# Designing a minibinder against a Ferrovum integrase

The target is a site-specific integrase from Ferrovum, a member of a family of enzymes that cut and rejoin DNA at particular sequences. Every structure and every verdict here is computed; nobody has measured binding for any of these proteins.

Target: MSDKPRHSKRYGLSKLDPQWREKIFASLHSQRLKLAVAVLSCSGCRPAELERGVIVRFHNNQLQLGIYGSKVDAQTGRGQPVRLLVVDQSRTWAQFLISELCRHESRHMTIKYDAGGISQRLREKSREIWPRRKTLISGYTYRHFMGKSMKESGETAEKIAVTLGHASDFSQGCYGRSGSGKRSAGQHGILAAGATNPVRHSPKTDRLERFIKPVEKNASSVESVGNCSRFST

Starting binder: MSDEYYQIEYLVEHKGKNYLIWASLDVEDDDIDVMLSIYNLDNDDDDDDDLEDDDELVEAVIKKADKIIDELFS

Co-folded model of the target and the binder:
């Protein structure tokens, strides 16, 4: 009775060298690894999605990534089967992708890398660059950073969910005192994100205790909450 | 359990101070990858960068995260 399986939890801390993505990318020598890490840097996709293959295209002067979701349940509406990201071109890894795409007549390619392999390569680089860091950087670090940077930039829960391939929102982070959490703001690079399934509110977040005082942001100012629970018609 | 991404915020009181915790949860089947950010509520200075070196604070933060996650997926 009391032995229901418990979730296995892995905890990481968010303190990262401010230029961690740049330092990792600059350390790479293999073209195949550079392509894979550039995709992770642009998108925050799951390692399993990268293993399936991410379509990268330079079209209409836009850098676009097409991502097929790794976990989709059509019956419950969970997950996004396909998402398209338009990403900022100014970063070194984005310019690298564009340069490689321009070598192809079609201006697109599919980038694949073994999920376990990419995580192992990233842990090795993390150990080389930051030998004293308690936690190693992995493929999931890029994904967590994407979500954090988007939240700190004031992006809507809907846009974050679409970018990361979820069919549900997370409303908890739309309230509270977030002023001190802006160090990653502006770094995510997502210009536009589109997906096939509507984003739905997760009922699980409604069960969570409210841990931030309700009036710290002047609760009567409802403009800051319109993106968490409303359809954008 | 479907693939879901959760963002939660909570407070931790430690040695008379209150810290804001932001947690991102990436759920795959029975595995949960959690990234924790710890912030001082009063300001945005460089002292916040050393908070993750405070082992007692980190332990308190993780203990509360465990409780919240267990409630979320109960």
């Amino acid at each position: 009775m009391s032995d229901k399986p418990r979730h296995s939890k892995r905890y990481g801390l968010s303190k990262l060298d401010p230029q961690w993505r740049e330092k990792i990318f600059a350390s790479l020598h293999s073209q195949r690894l550079k392509l894979a890490v550039a995709v992770l840097s642009c998108s925050g996709c799951r390692p399993a999605e990268l293993e399936r293959g991410v379509i990268v295209r330079f079209h209409n002067n836009q850098l676009q990534l097409g991502i097929y979701g790794s976990k989709v349940d059509a019956q419950t509406g969970r997950g996004q089967p396909v998402r398209l990201l338009v990403v900022d071109q100014s970063r070194t890894w984005a310019q690298f992708l564009i340069s490689e795409l321009c070598r192809h007549e079609s201006r697109h390619m599919t980038i694949k890398y073994d999920a376990g392999g990419i995580s192992q390569r990233l842990r090795e680089k993390s150990r080389e660059i930051w030998p004293r860091r308690k936690t190693l950087i992995s493929g999931y670090t890029y994904r967590h950073f994407m979500g954090k940077s988007m939240k700190e930039s004031g992006e809507t829960a809907e846009k974050i969910a679409v970018t990361l391939g979820h069919a549900s929102d997370f409303s908890q982070g739309c309230y509270g005192r977030s002023g001190s959490g802006k160090r990653s703001a502006g770094q995510h690079g997502i210009l536009a994100a589109g997906a096939t399934n509507p984003v739905r509110h997760s009922p699980k977040t409604d069960r969570l205790e409210r841990f931030i005082k309700p009036v710290e942001k002047n609760a009567s100012s409802v403009e800051s909450v319109g993106n968490c629970s409303r359809f954008s018609t | 359990m479907s693939d879901e991404y959760y963002q939660i915020e909570y407070l931790v009181e430690h040695k008379g101070k209150n810290y804001l915790i932001w947690a991102s949860l990436d759920v795959e089947d029975d595995d949960i990858d959690v990234m924790l950010s710890i912030y001082n509520l009063d300001n945005d200075d460089d002292d916040d960068d050393d908070l993750e070196d405070d082992d007692e604070l980190v332990e308190a933060v993780i203990k509360k995260a465990d409780k919240i996650i267990d409630e979320l997926f109960s």

The starting design is a 74-residue minibinder with three strands and two helices. Its third strand runs beside the target's Ser8–Leu13 strand, pairing backbone to backbone. Its second helix covers the target's Tyr11 and Lys9, while its first helix points acids at Lys15 and Arg183. The first strand lies across the target's 164–171 region and Lys204. The binder is rich in acids, and this face of the target is rich in Lys and Arg.

## The first helix and the second strand

Q: The first design changes one residue on helix 1, D53Q. The binder's Asp53 forms a salt bridge with the target's Lys15. I'd welcome your opinion on whether the mutation pushes the predicted affinity up or down.

A: Down. The model finds no dependable docked arrangement for the variant, so there are no new contacts to read. Gln is polar but uncharged, so losing the charge pairing with Lys15 is a likely reason.

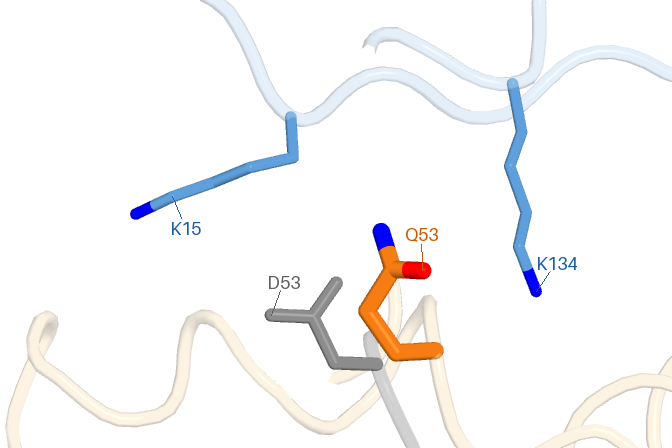
D53Q beside the target's Lys15 and Lys134, with the old side chain gray, the new one orange and target residues blue. Only one of the repeated predictions is pictured each time, with dashes for its possible hydrogen bonds; the text counts only contacts that most of the models share.

Q: Next is L20F, on strand 2, where the binder's Leu20 only grazes the target's Arg177. Claim: this variant and the parent are predicted to bind about equally. True or false?

A: False; the variant is predicted to bind better. Phe20 lightly touches the target's Ser178 and Gly179, while Ser2 loses Arg78 and Met35 loses Leu13. The larger aromatic surface may help, though such light contacts don't fully explain the gain. L20F is carried forward into the new parent.

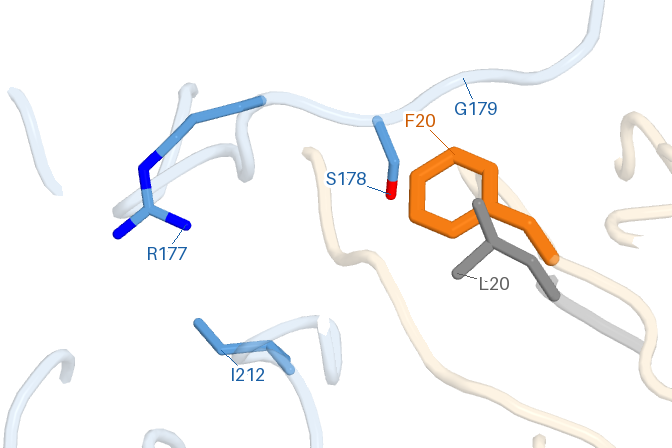
L20F near the target's Arg177, Ser178, Gly179 and Ile212.

Q: Three mutations come together: W22Y, D31H and E52I. Trp22 packs against the target's Gly147, Lys148 and Lys151. Asp31 skims His7, Ser8 and Arg10. Glu52 packs on Leu13 and Lys15, and its side chain hydrogen-bonds to the backbone of Ser14 and Lys15. What's the predicted effect on binding?

A: Negative, and strongly so. No trustworthy pose emerges. E52I removes a charge beside Lys15, which may contribute, but the three changes can't be separated. The parent stays.

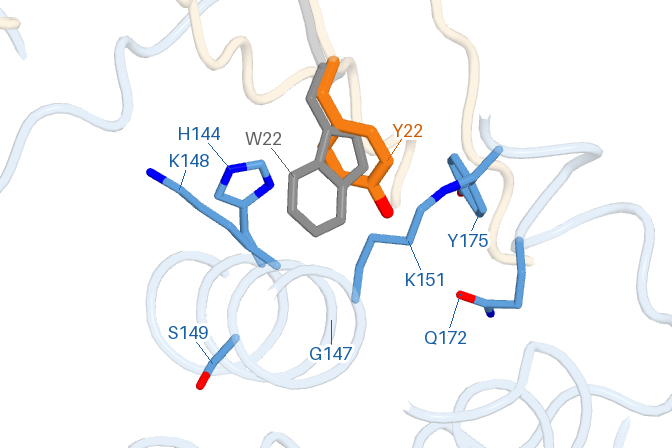
W22Y, laid onto the earlier design's pose, near the target's His144, Lys148 and Lys151.

## The third strand and the second helix

Q: Y39F removes a single hydroxyl from strand 3. Tyr39 hydrogen-bonds to the target's Lys148 and Glu152 and packs on Ser180 and Gly181. Should I expect a boost in predicted binding?

A: No, expect a decline. The variant's placement is too uncertain to interpret. Phe can't make the hydroxyl's hydrogen bonds, which probably matters in this setting.

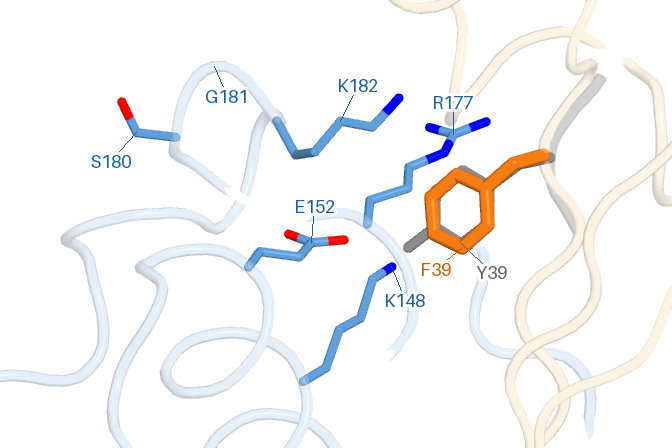
Y39F near the target's Lys148, Glu152, Ser180 and Gly181.

Q: This design pairs D31G with I62N. Asp31 skims the target's His7, Ser8 and Arg10, while Ile62, on helix 2, packs on Tyr11. Does the pair push the predicted affinity up or down?

A: Down, by a large margin. The docking is unresolved again. Placing polar Asn against an aromatic ring is a plausible cost, but D31G shares the blame.

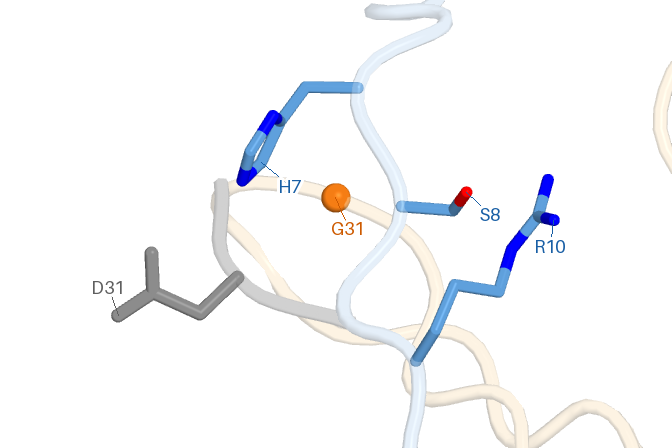
D31G near the target's His7, Ser8 and Arg10.

Q: I62L stands alone, swapping one greasy side chain for another of the same size where Ile62 packs on the target's Tyr11. Claim: variant and parent are predicted to bind about equally. True or false?

A: False; the variant is predicted to bind far worse. No reliable pose is available. Leu branches differently from Ile, so shape may matter here, but the contacts don't explain so large a drop.

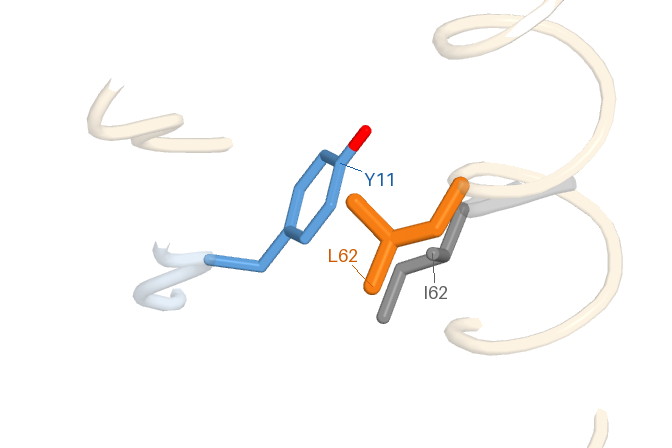
I62L, laid onto the earlier design's pose, near the target's Tyr11.

Q: Two Trp residues arrive together, D3W and V34W. Asp3 packs on the target's Lys71. Val34 packs on Tyr11, and its backbone pairs with that of Arg10 and Gly12. What's the predicted effect?

A: Negative. The model can't place this variant with confidence. Trp is far bulkier than Val and may crowd the strand pairing, though D3W also gives up an acid near Lys71.

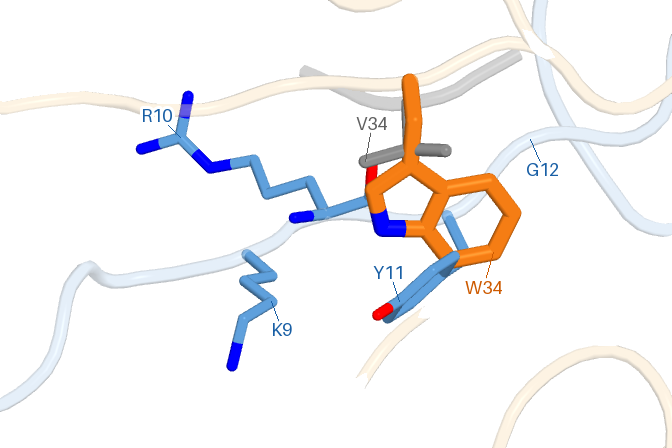
V34W, laid onto the earlier design's pose, near the target's Lys9, Arg10, Tyr11 and Gly12.

## The first strand, with a return to the second helix

Q: E9D shortens an acid on strand 1, and M35L alters strand 3. Glu9 forms a salt bridge with the target's Lys151, packs on Tyr175 and hydrogen-bonds through its side chain to the backbone of Gly176. Met35 packs on Gly12 and His144. Should I expect the pair to boost predicted binding?

A: No, expect a decline. There is no clear pose to compare. Asp keeps the charge but has a shorter reach, which may weaken the link to Lys151; M35L could equally be responsible.

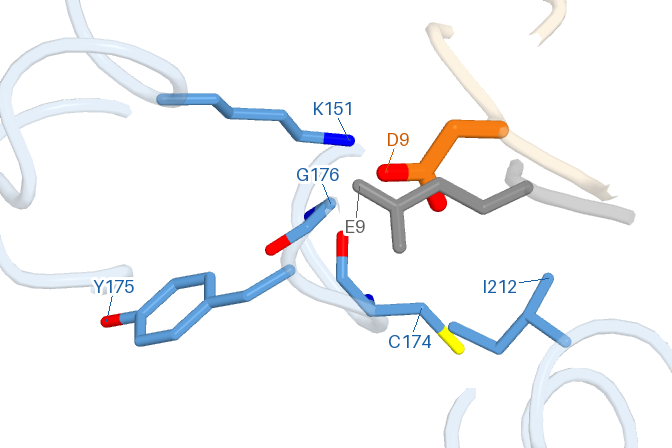
E9D near the target's Lys151, Tyr175 and Gly176.

Q: Y6W and Q7L sit side by side on strand 1. Tyr6 packs on the target's Phe170. Gln7 packs on Gln172, and its backbone pairs with that of Ser171. Up or down for the predicted affinity?

A: Down. The variant's docked position remains unsettled. Q7L trades a polar side chain for a greasy one and Y6W adds bulk; either could hurt.

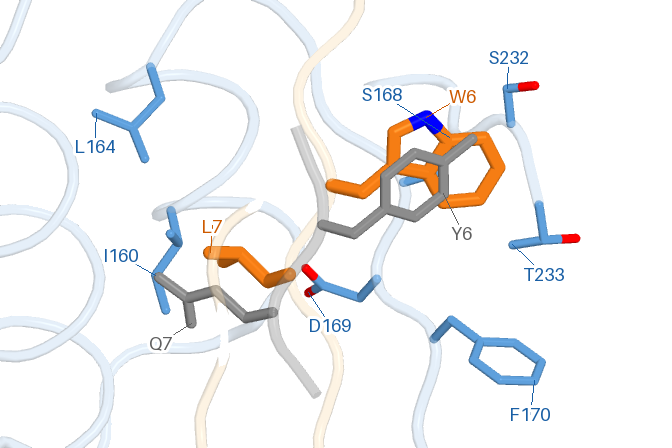
Y6W and Q7L near the target's Leu164, Phe170 and neighboring residues.

Q: On helix 2, D55S and I69Y change together. Asp55 forms a salt bridge with the target's Lys134, and Ile69 packs on Lys9 and Tyr11. Claim: the variant matches the parent in predicted binding. True or false?

A: False; it is predicted to bind worse. The binder shifts. Tyr69 now packs on Arg6, and Ser55 has no steady partner. Glu9, Ser37 and Asp44 gain contacts with Lys151, Lys148 and Arg177, but Asp30 loses its backbone pairing with Ser8, Ile32 loses His7 and Leu36 loses Tyr11. The lost salt bridge and greasy packing probably outweigh the gains.

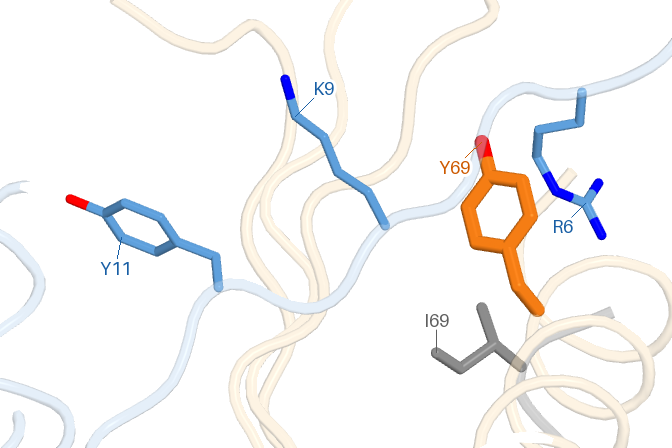
I69Y near the target's Arg6, Lys9 and Tyr11.

## The 39–48 stretch and the first strand

Q: Y39F returns, now with D46V and D48S. Tyr39 still hydrogen-bonds to the target's Lys148 and Glu152 and packs on Ser180 and Gly181. Asp46 packs on Lys182, and Asp48 brushes Lys15. What's the predicted effect?

A: Positive, and strongly so. The binder settles into a shifted pose. Phe39 packs on Lys151 and Glu152, Ser48 hydrogen-bonds to Glu152 through both side chain and backbone, and Val46 only grazes Lys182. Strand 1 moves too: Tyr5 trades Leu164 and His166 for Tyr140 and Lys71, Gln7 reaches His166, and Tyr6 leaves Phe170. Replacing an acid with neutral Ser near Glu152 may help, but the credit belongs to the trio. All three mutations join the parent.

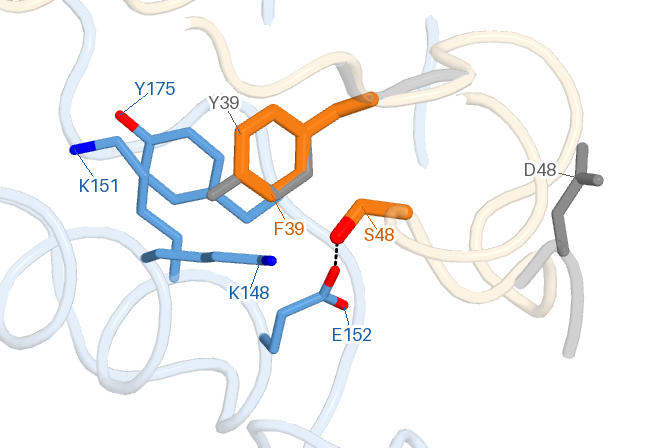
Y39F and D48S near the target's Lys148, Lys151 and Glu152, with the old binder laid onto the new pose.

Q: In this new pose, Q7E and E9D are tried together. Gln7 hydrogen-bonds to the target's His166, and Glu9 packs on Phe170 and Ser171. Should I expect a boost in predicted binding?

A: Yes, a boost is likely. Glu7 keeps His166, adds a salt bridge with Arg143 and pairs its backbone with that of Ser229. Asp9 forms a salt bridge with Lys204 and hydrogen-bonds to Asn227. Leu36 gains Leu13 and Phe39 gains Cys174 and Arg177, while Asp53 loses its salt bridge with Lys15. New charge pairing is the likely benefit, shared between the two. Both mutations are kept in the parent.

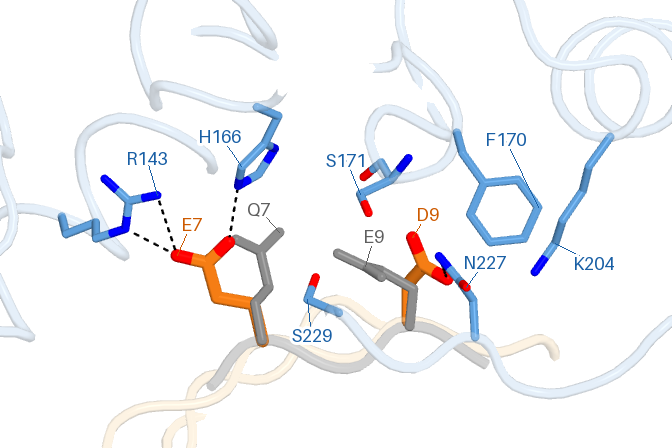
Q7E and E9D near the target's Arg143, His166, Lys204, Asn227 and Ser229.

## Loops, strand edges and the Tyr11 patch

Q: D29N, S37N and D47E come as a set. Asp29's backbone hydrogen-bonds to the target's His7, and Ser37 hydrogen-bonds to Ser14 and His144. Asp47 packs on Lys182 and hydrogen-bonds to the backbone of Arg183, despite sitting near the like-charged Glu152. Does the set push the predicted affinity up or down?

A: Down, a long way. No usable pose comes out. Asn is larger than Ser and may fit poorly at position 37, but nothing isolates the cause.

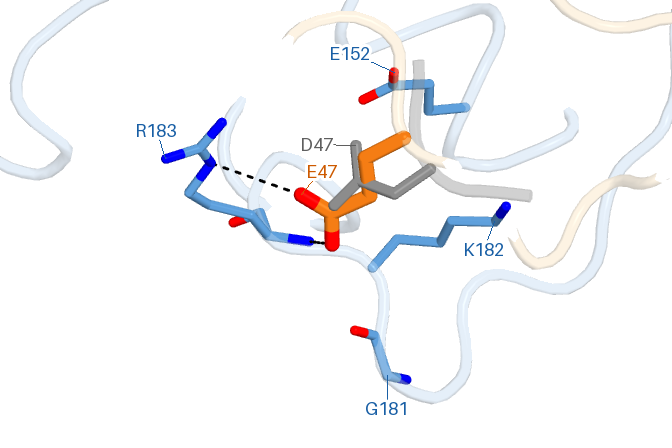
D47E near the target's Glu152, Lys182 and Arg183.

Q: Y5E puts an acid on strand 1, and D44N removes one from a loop. Tyr5 packs on the target's Tyr140 and Arg143, with a backbone hydrogen bond to Lys71. Asp44 packs on Arg177, with a backbone hydrogen bond to Lys182. Claim: variant and parent are predicted to bind about equally. True or false?

A: True, about equally. Glu5 keeps the old contacts and adds a salt bridge with Arg143. Asn44 keeps Lys182 but not Arg177, which Asp45 picks up instead. Asn18 loses Phe211, and Phe20 loses Gly173 and Cys174. Gains and losses may simply cancel. The parent is unchanged.

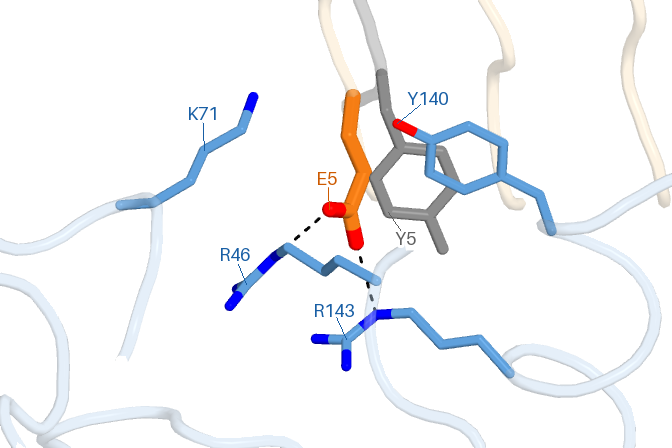
Y5E near the target's Lys71, Tyr140 and Arg143.

Q: Position 53 comes up again with D53T. In the current parent, Asp53 barely reaches the target's Lys15. What's the predicted effect?

A: Neutral. Thr53 makes no steady contact with the target. With the salt bridge already gone, there is probably little left to lose. The parent stays as it is.

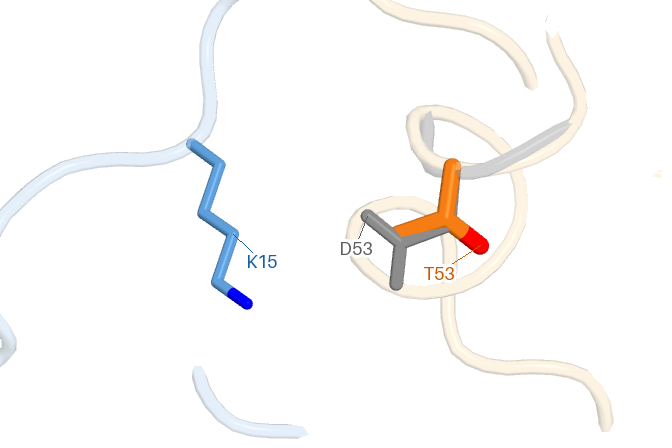
D53T near the target's Lys15.

Q: D31K, V34W and D70S are combined. Asp31 skims the target's His7, Ser8 and Arg10. Val34 packs on Tyr11 and pairs its backbone with Arg10 and Gly12. Asp70 forms salt bridges with Arg6 and Lys9. Should I expect a boost in predicted binding?

A: No, expect a steep decline. The model commits to no pose. Two acids disappear from a basic patch and a Lys arrives, so charge is a likely factor, with Trp's bulk another candidate.

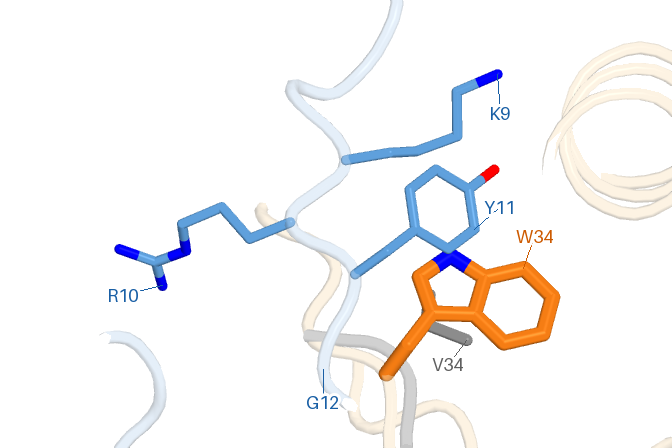
V34W, laid onto the earlier design's pose, near the target's Lys9, Arg10, Tyr11 and Gly12.

## The design that comes out on top

The best design is the parent left standing after Q7E and E9D. It carries L20F, Y39F, D46V, D48S, Q7E and E9D, and is predicted to bind far better than the starting design.

Final binder: MSDEYYEIDYLVEHKGKNYFIWASLDVEDDDIDVMLSIFNLDNDDVDSDDLEDDDELVEAVIKKADKIIDELFS

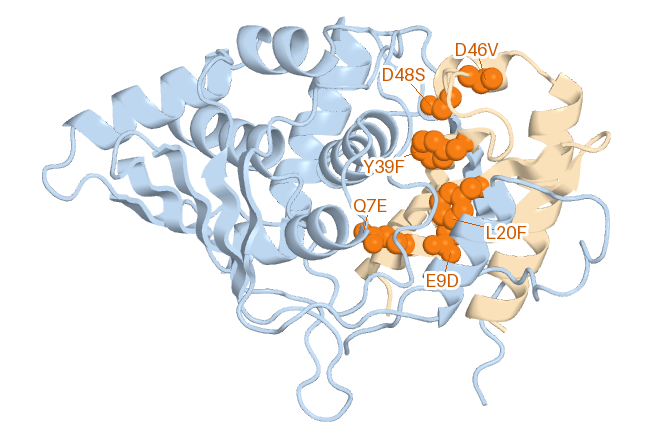
The whole final complex, with the target pale blue, the binder pale orange and the side chains that differ from the start shown as orange spheres.

## What this target wants from a binder

The predictions favor a strand laid along the target's Ser8–Ser14 stretch, with compact, greasy side chains over Tyr11. Ile62 looks the most sensitive, since even Leu alone is costly. Val34 is best left small: Trp fails there twice, though always in company.

They also favor acids that meet the target's basic residues. In the final model, Glu7 faces Arg143, Asp9 faces Lys204, Asp33 faces Arg10, and Asp66 and Asp70 face Lys9. An acid matters less where it has no partner, as position 53 suggests: its change is costly while the Lys15 salt bridge exists and neutral once it is gone. Near Glu152, neutral Ser48 looks suitable.

Aromatic residues suit positions 20 and 39, but Phe39 depends on its setting: it hurts alone and appears in a much better design alongside D46V and D48S. The things to avoid are bulk in the pairing strand, polar groups against Tyr11 and lost acids near Arg6, Lys9 and Arg10. Those last warnings rest partly on combined mutations, so they are leads to test one at a time.